Substitutions in a nanobody designed against bacterial cytidine deaminase

Target, a bacterial cytidine deaminase: MMDTKALIQETLDLRQKAYAIYSNFHVGAILVTEDDQKYKGVNIEISSYGLTICAERLAVFKARADGIEKFKAIFIASDSEKITSPCGACRQVLWELAGDIDVFMINRHGEYKKMKMSQLLPVGFDRSFL

Starting nanobody, numbered sequentially like the target: QVQLVESGGGLVQAGGSLRLSCAVSGRTFSLASLGWFRQAPGKEREFVAGIEVLDGRTYVADSAKGRFTISRDNAKNSVYLQMDSLKPEDTALYYCAASEFGSPDGLFDPEKYDYWGQGTQVTVSS

A model of the two together, with the target as the first chain:
């Protein structure tokens, strides 16, 4: 059973492990599998900015490398005062690799919004593929 | 859109009790917090009690602790405020509110609530 309050706090604490020396902006992500396993990611910045990996992509890639394909939620916490959503690239990766999971977007104070991944995906997909 | 409709207000003697009800309808999936606020004439809207949708934790303002209890009936999509040991200072227009924002320690700022009812009057006479 998923303990949302504990996961929020754990995701906030995870930000400390981010390698964010260029932006000083720390993001933690915890991807929760259908079987309640947790895959953790943090942003890892490289000076060649196109090689930087975001927290949520790191989490889902680690899970996929372990052969896990079924997920129910991702928790994403940042240093921001505002609740911010994943960027477009991260939304696409999460949609393709994790599907229509619950997305908890958490600000620095632990306030959050919950949305389905399908609500975060920009309008532009042809509904005939579904 | 989410719609909220309050009921159960009225006139009551000091020391008495009232139970307010709030019917919640519409697109409720994204709601994370439900709460009761009140506003007396000439005063700002203030938090009374709230409930986190996902885990059911409740929060009550210091002025109402031990006297007011918030609860939710998921089957009826309803939120209740049980008000006991009422005082004249509790006289106000009571609003049900809902937010897409959640907080592990409670959500007290009215500006964080997205949806509001029309209010139900509670009057406590001495």
């Amino acid at each position: 059973m998923m303990d949302t309050k504990a996961l929020i706090q754990e995701t906030l604490d995870l930000r400390q492990k981010a390698y964010a020396i260029y932006s000083n902006f720390h993001v933690g992500a915890i991807l929760v599998t259908e079987d309640d396993q947790k895959y953790k990611g943090v942003n890892i910045e490289i000076s060649s900015y196109g090689l930087t990996i975001c927290a949520e992509r790191l989490a889902v890639f680690k899970a996929r490398a372990d052969g896990i394909e079924k997920f129910k939620a991702i928790f994403i916490a940042s240093d921001s005062e505002k609740i911010t959503s994943p960027c477009g690239a991260c939304r696409q990766v999460l949609w393709e690799l994790a599907g229509d999971i619950d997305v908890f977007m958490i600000n620095r104070h632990g306030e959050y919004k919950k949305m389905k991944m399908s609500q975060l995906l920009p309008v532009g997909f042809d509904r005939s593929f579904l | 859109q989410v719609q909220l409709v309050e009921s159960g207000g009225g006139l009551v003697q000091a020391g008495g009790s009232l139970r307010l009800s709030c019917a919640v309808s519409g697109r409720t999936f994204s709601l994370a917090s439900l709460g009761w606020f009140r506003q007396a004439p000439g005063k700002e809207r203030e938090f009374v009690a709230g409930i986190e949708v996902l885990d059911g934790r409740t929060y009550v303002a210091d002025s109402a602790k031990g006297r007011f209890t918030i609860s939710r009936d998921n089957a009826k999509n309803s939120v209740y405020l049980q008000m006991d040991s009422l005082k004249p200072e509790d006289t106000a227009l009571y609003y049900c509110a809902a937010s897409e924002f959640g907080s592990p320690d409670g959500l007290f700022d009215p500006e964080k609530y997205d949806y509001w009812g029309q209010g139900t009057q509670v009057t406590v006479s001495s």

All structures and outcomes here are computed predictions, and none has been tested by experiment.

With E52F, in CDR2, the binder is expected to bind far less tightly. The original glutamate forms a hydrogen bond with Y112, on a strand of the target. Phenylalanine is bulkier and cannot make that bond, and the variant has no reliably placed complex. Either difference could be responsible, and the starting design remains the running best.

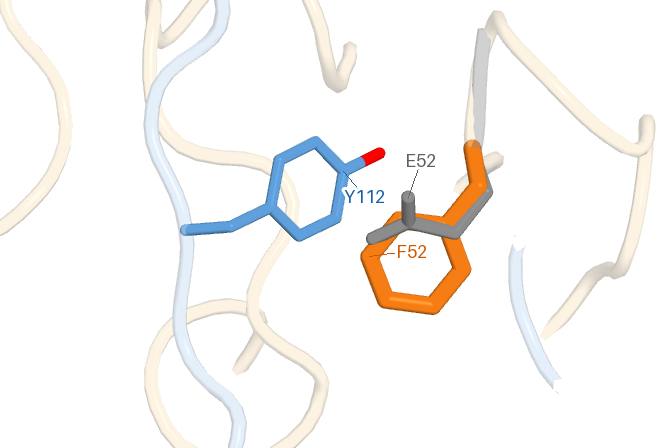
E52F near target Y112, with the variant laid onto the earlier design's pose, the old side chain gray, the new one orange and the target blue. Dashes in these pictures mark polar contacts in a single prediction; the description keeps to bonds found in a majority of the models.

The binding prediction for F29D, in CDR1, is a gain. The phenylalanine rests against target K114, M115 and K116, whereas the aspartate keeps no consistent contact, and binder F101 also loses touch with target K113. These losses do not explain the improvement, although a negative charge may suit the nearby lysines better than an aromatic ring does. F29D is carried forward in the new running best.

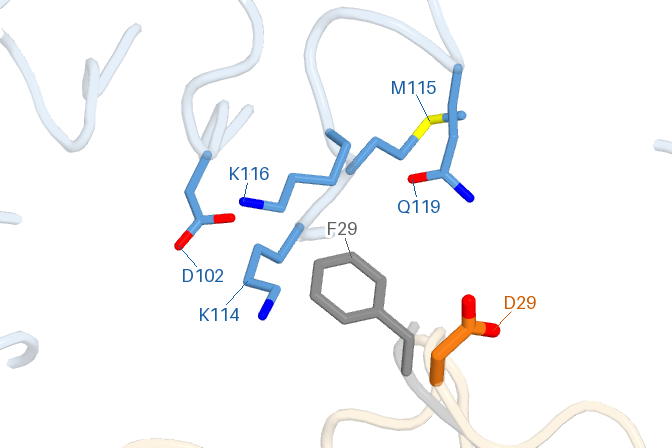
F29D with target D102, K114, M115, K116 and Q119.

Under A32V, also in CDR1, predicted affinity for the target goes down. The alanine's methyl group lies against target Y112, but with valine the binder cannot be positioned with confidence. Valine branches right next to the backbone, which may be awkward so close to the tyrosine ring. A32 is kept.

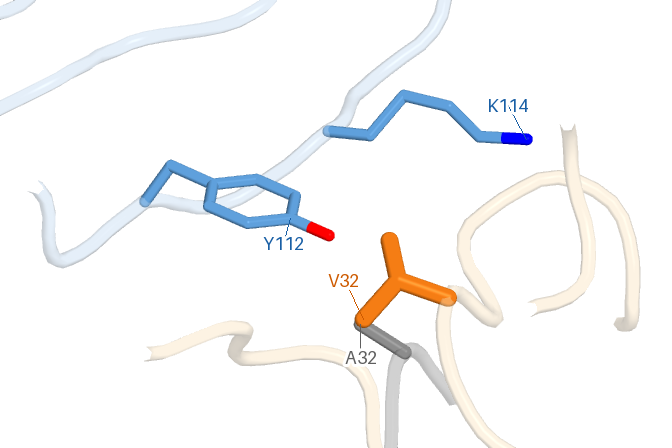
A32V with target Y112 and K114.

Relative to the running best, G102F in CDR3 is predicted to bind much worse. The glycine's backbone makes a hydrogen bond to the backbone of target Y112, drawing the loop close to the strand. The phenylalanine variant has no dependable binding geometry, suggesting that this approach leaves no room for a ring. It is set aside.

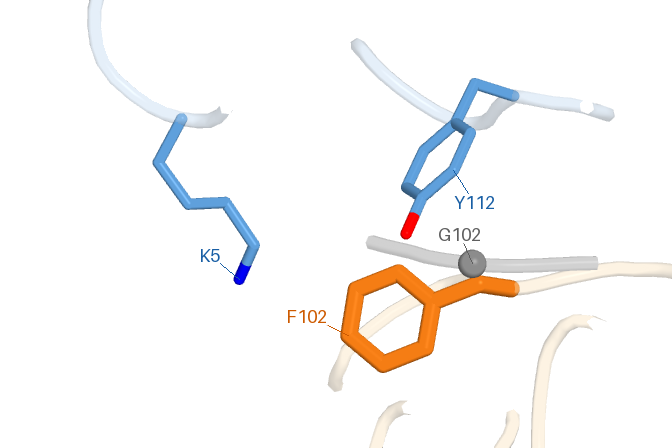
G102F with target K5 and Y112.

With G102I, the binder is again expected to bind far less tightly. No trustworthy complex emerges, so the backbone bond to target Y112 can no longer be assumed. An aromatic and an aliphatic side chain fare alike here, which suggests that the position needs glycine's small size or its freedom to adopt unusual backbone angles. G102 stays.

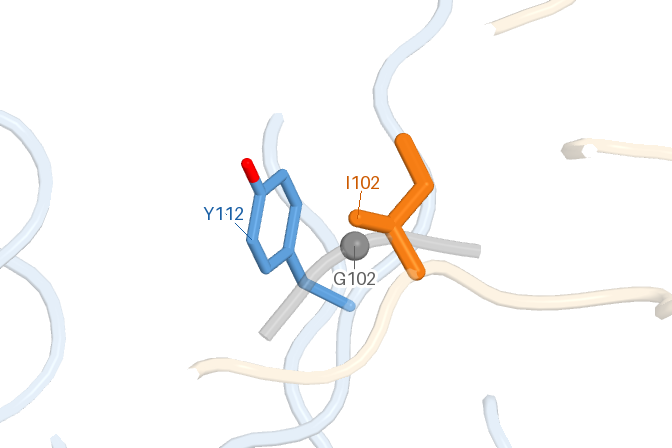
G102I with target Y112.

The binding prediction for P104A, in CDR3, is essentially no change. Proline sits against K5 and I8 on a target helix. Alanine keeps the I8 contact, gives up K5 and adds a backbone hydrogen bond with target G110, plausibly using the amide hydrogen that proline lacks. The gain and the loss may cancel, and the running best retains proline.

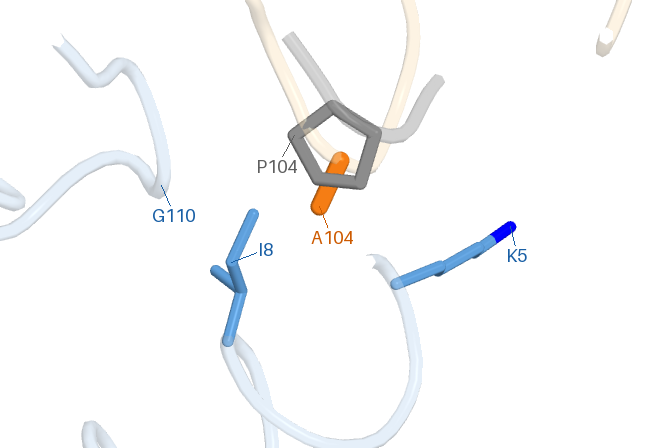
P104A with target K5, I8 and G110.

Under S103R, in CDR3, modelled affinity goes down. The serine only grazes target G110 and Y112, yet arginine leaves the binder's placement uncertain. A long, charged side chain may be hard to accommodate next to binder G102, where the loop runs close to the target. The substitution is dropped.

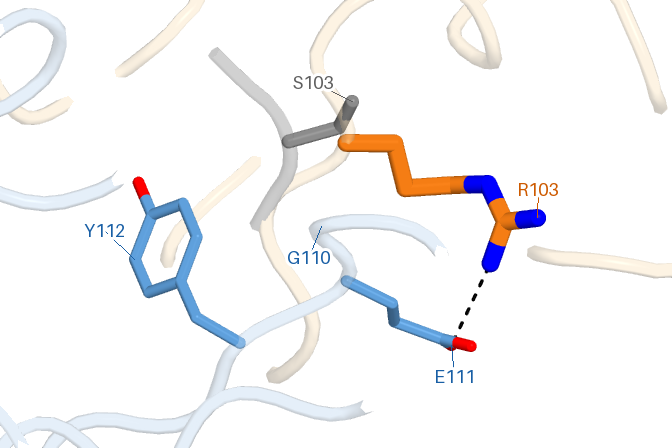
S103R with target G110, E111 and Y112.

Relative to the running best, E52Y is predicted to bind much worse. Like phenylalanine, tyrosine yields no convincing complex, even though its hydroxyl could in principle replace the glutamate's hydrogen bond to target Y112. A polar group on a large ring appears to be no substitute for the reach and charge of a carboxylate. E52 is retained.

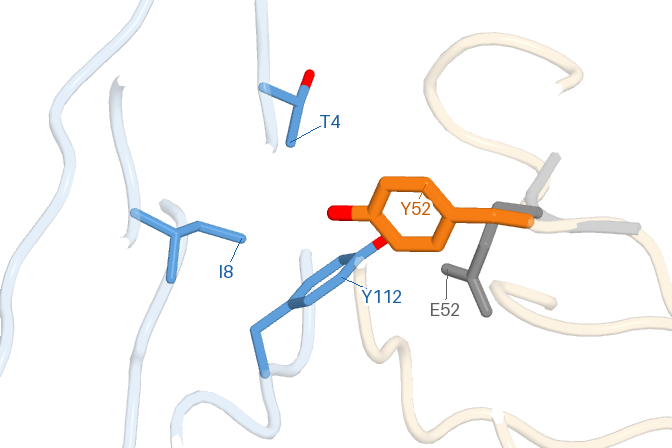
E52Y with target T4, I8 and Y112, the variant laid onto the earlier design's pose.

With F101I, in CDR3, the binder is expected to bind far more tightly. Phenylalanine touches I83 in a target loop, while isoleucine reaches both I83 and K113. Elsewhere, binder E52 and P104 now lie against target Y112 and binder K112 against target E111, although the salt bridge from binder E100 to target K113 disappears. The smaller hydrophobic side chain seems to let the binder settle more closely along the strand. F101I joins F29D in the running best.

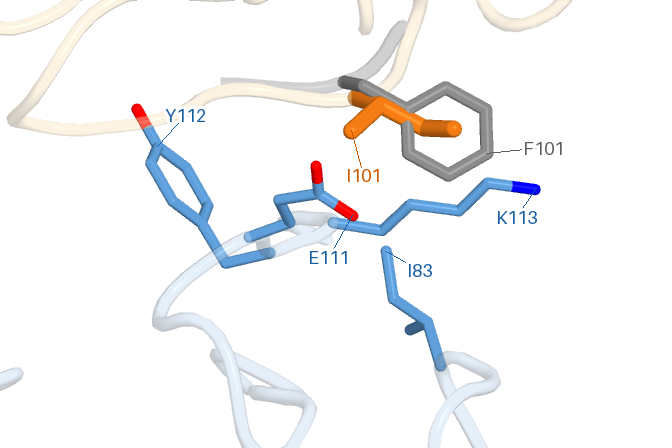
F101I with target I83, E111, Y112 and K113.

The binding prediction for E52L together with L107H, in CDR3, is a large loss. Leucine at 52 gives up both the hydrogen bond and the packing with target Y112. Histidine at 107 leans on target E111, which the old leucine only brushed, while binder K112 stops packing against that glutamate. The two effects cannot be separated, but the result agrees with the other replacements of E52. Neither substitution is kept.

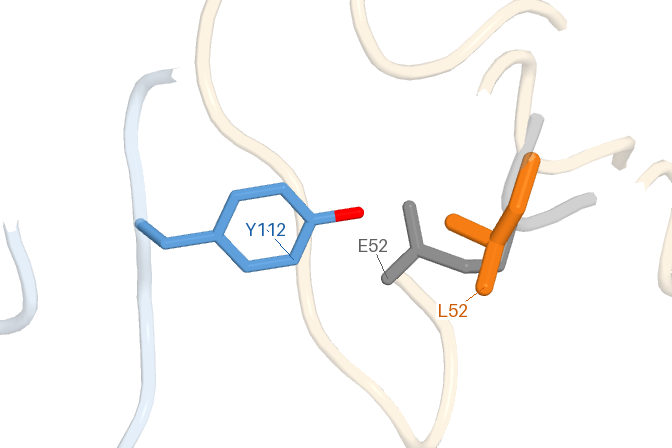
E52L with target Y112.

Under L54R, in CDR2, predicted affinity goes down. Leucine nestles against target T4, F104 and Y112, a largely hydrophobic patch. Arginine leaves these contacts and lies along target K114, bringing two positive charges together. Lost packing and charge repulsion probably both contribute, and the running best is unchanged.

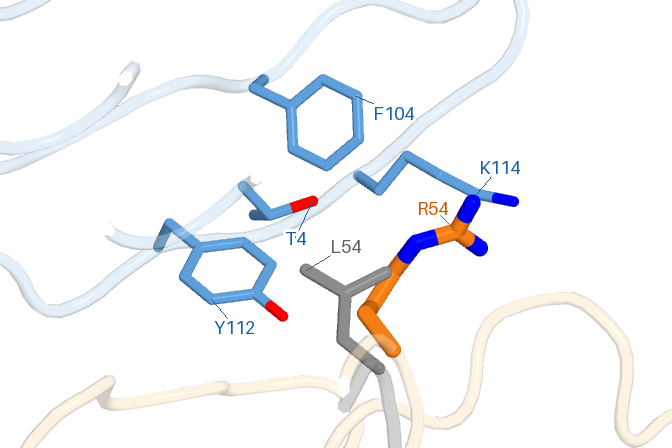
L54R with target T4, F104, Y112 and K114.

Relative to the running best, A32N is predicted to bind about the same. Asparagine rests on target Y112 just as alanine does. Its tolerance suggests that size alone was not valine's difficulty, since asparagine is also larger than alanine but branches farther from the backbone. With no clear advantage to the change, A32 stays.

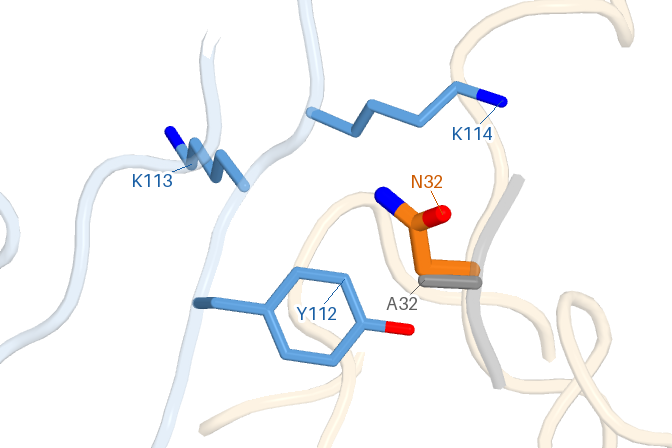
A32N with target Y112, K113 and K114.

With L54F and P104Q together, the binder is expected to bind more tightly. Phenylalanine at 54 keeps target F104 and Y112 and trades T4 for K114, while binder D55 takes up contact with T4. Glutamine at 104 keeps target K5 and I8, leaves Y112, and adds packing and hydrogen bonds with both Q9 and G110, the latter backbone to backbone.

An aromatic ring plausibly suits the target's aromatic patch, and glutamine has the length to reach a polar partner on the helix. Alanine at 104 made the G110 bond without a net benefit, so that bond alone is unlikely to explain the result. Neither substitution is tested alone, and both enter the running best.

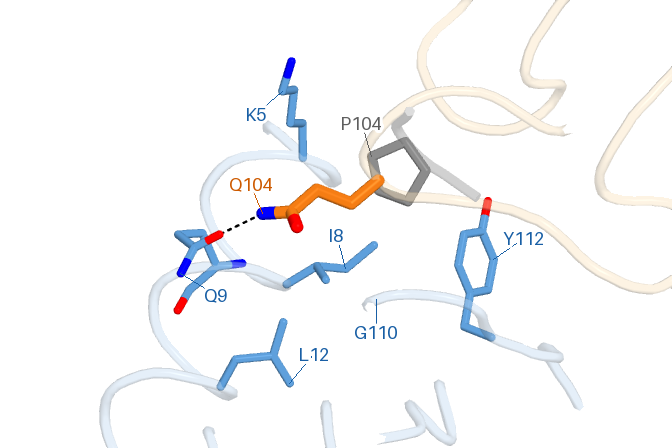
P104Q with target K5, I8, Q9, L12, G110 and Y112.

The binding prediction for L107G combined with K112D, both in CDR3, is a large loss. Binder K112 forms a salt bridge with target E111, which L107 touches lightly, and neither replacement holds a lasting contact. Binder Q104 also loses its packing on target K5 and Q9 and its backbone bond to G110, although the salt bridge from binder E100 to target K113 returns. Reversing a charge near E111 is a likely cause, but the added glycine may also loosen the loop. Both are discarded.

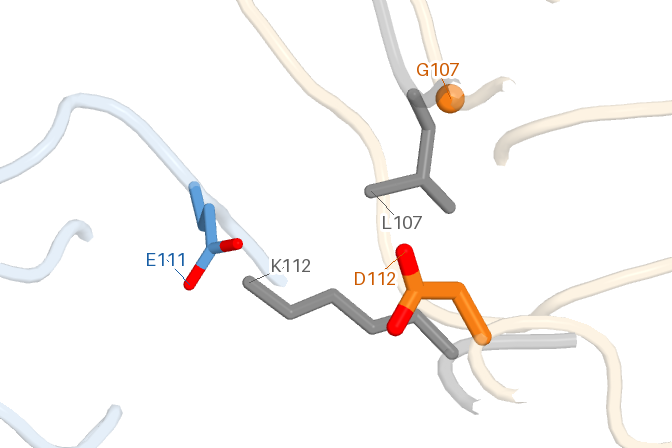
K112D and L107G with target E111.

Under S30Y in CDR1 and F54W in CDR2, modelled affinity goes down. Serine at 30 skims target K114 and Q119, whereas tyrosine lies against M115 and Q119 and hydrogen bonds to the latter. Tryptophan at 54 meets target F104, Y112 and K114, just as phenylalanine does. The contacts do not account for the decline, and it cannot be assigned to either substitution. The running best keeps S30 and F54.

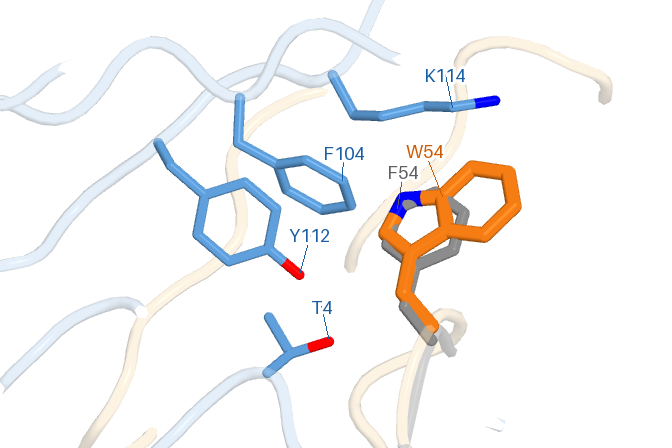
F54W with target T4, F104, Y112 and K114.

Relative to the running best, D55Y in CDR2 is predicted to bind worse. Aspartate touches target T4, while tyrosine touches both T4 and K5, and binder Q104 gains a hydrogen bond to K5 involving the backbone. Again the added contacts do not explain the outcome. One possibility is that the aspartate's negative charge is useful near target K5, which also has the positive binder R57 close by. D55 is kept.

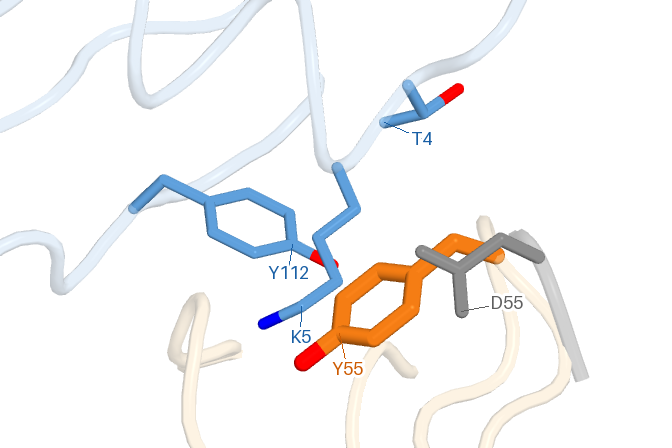
D55Y with target T4, K5 and Y112.

With A32G and K112G together, the binder is expected to bind far less tightly. The pair removes the methyl group that rests on target Y112 and the lysine that pairs with target E111, and no credible complex is found. The extra glycines may also make CDR1 and CDR3 more flexible. The share of each substitution is unknown, and neither is adopted.

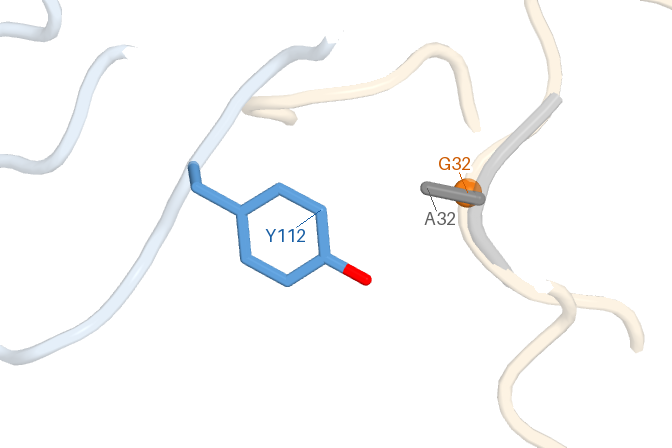
A32G with target Y112, the variant laid onto the earlier design's pose.

The best design overall carries F29D, L54F, F101I and P104Q. It has a confidently modelled interface and is predicted to bind far better than the starting nanobody.

Final sequence: QVQLVESGGGLVQAGGSLRLSCAVSGRTDSLASLGWFRQAPGKEREFVAGIEVFDGRTYVADSAKGRFTISRDNAKNSVYLQMDSLKPEDTALYYCAASEIGSQDGLFDPEKYDYWGQGTQVTVSS

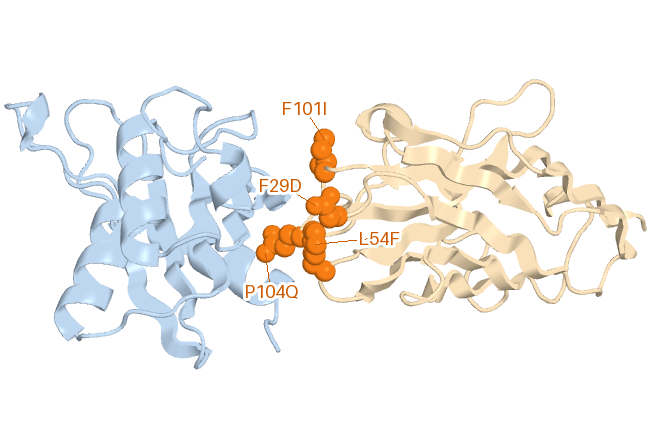
The whole final complex, with the target pale blue, the binder pale orange and the side chains that differ from the start as orange spheres.

The predictions favor a binder built around the target strand from G110 to K114, and especially around Y112. That tyrosine is met by glutamate at binder position 52, which hydrogen bonds to it, by glycine at 102, which bonds to its backbone, and by alanine at 32, where asparagine is also tolerated. On either side, they favor a compact hydrophobic residue at 101, isoleucine over phenylalanine, against target I83 and K113, and a hydrophobic residue at 54 against target F104 and Y112. Phenylalanine at 54 is favored in combination with glutamine at 104, which links the strand to Q9 on the target helix.

Charge appears to matter around this core. The favored design keeps binder K112 opposite target E111 and binder D105 in a salt bridge with target K5, though D105 itself is never varied. It also has aspartates at 29 and 55, near target lysines.

The predictions argue against replacing E52 with an aromatic residue or G102 with a bulky one, and against valine at 32, arginine at 54 or 103, and tyrosine at 55. Paired changes that remove binder K112 or put leucine at 52 also fare badly. Extra contact is not enough in itself, since larger aromatic residues at the edge of the site touch more of the target in variants whose predicted binding is weaker.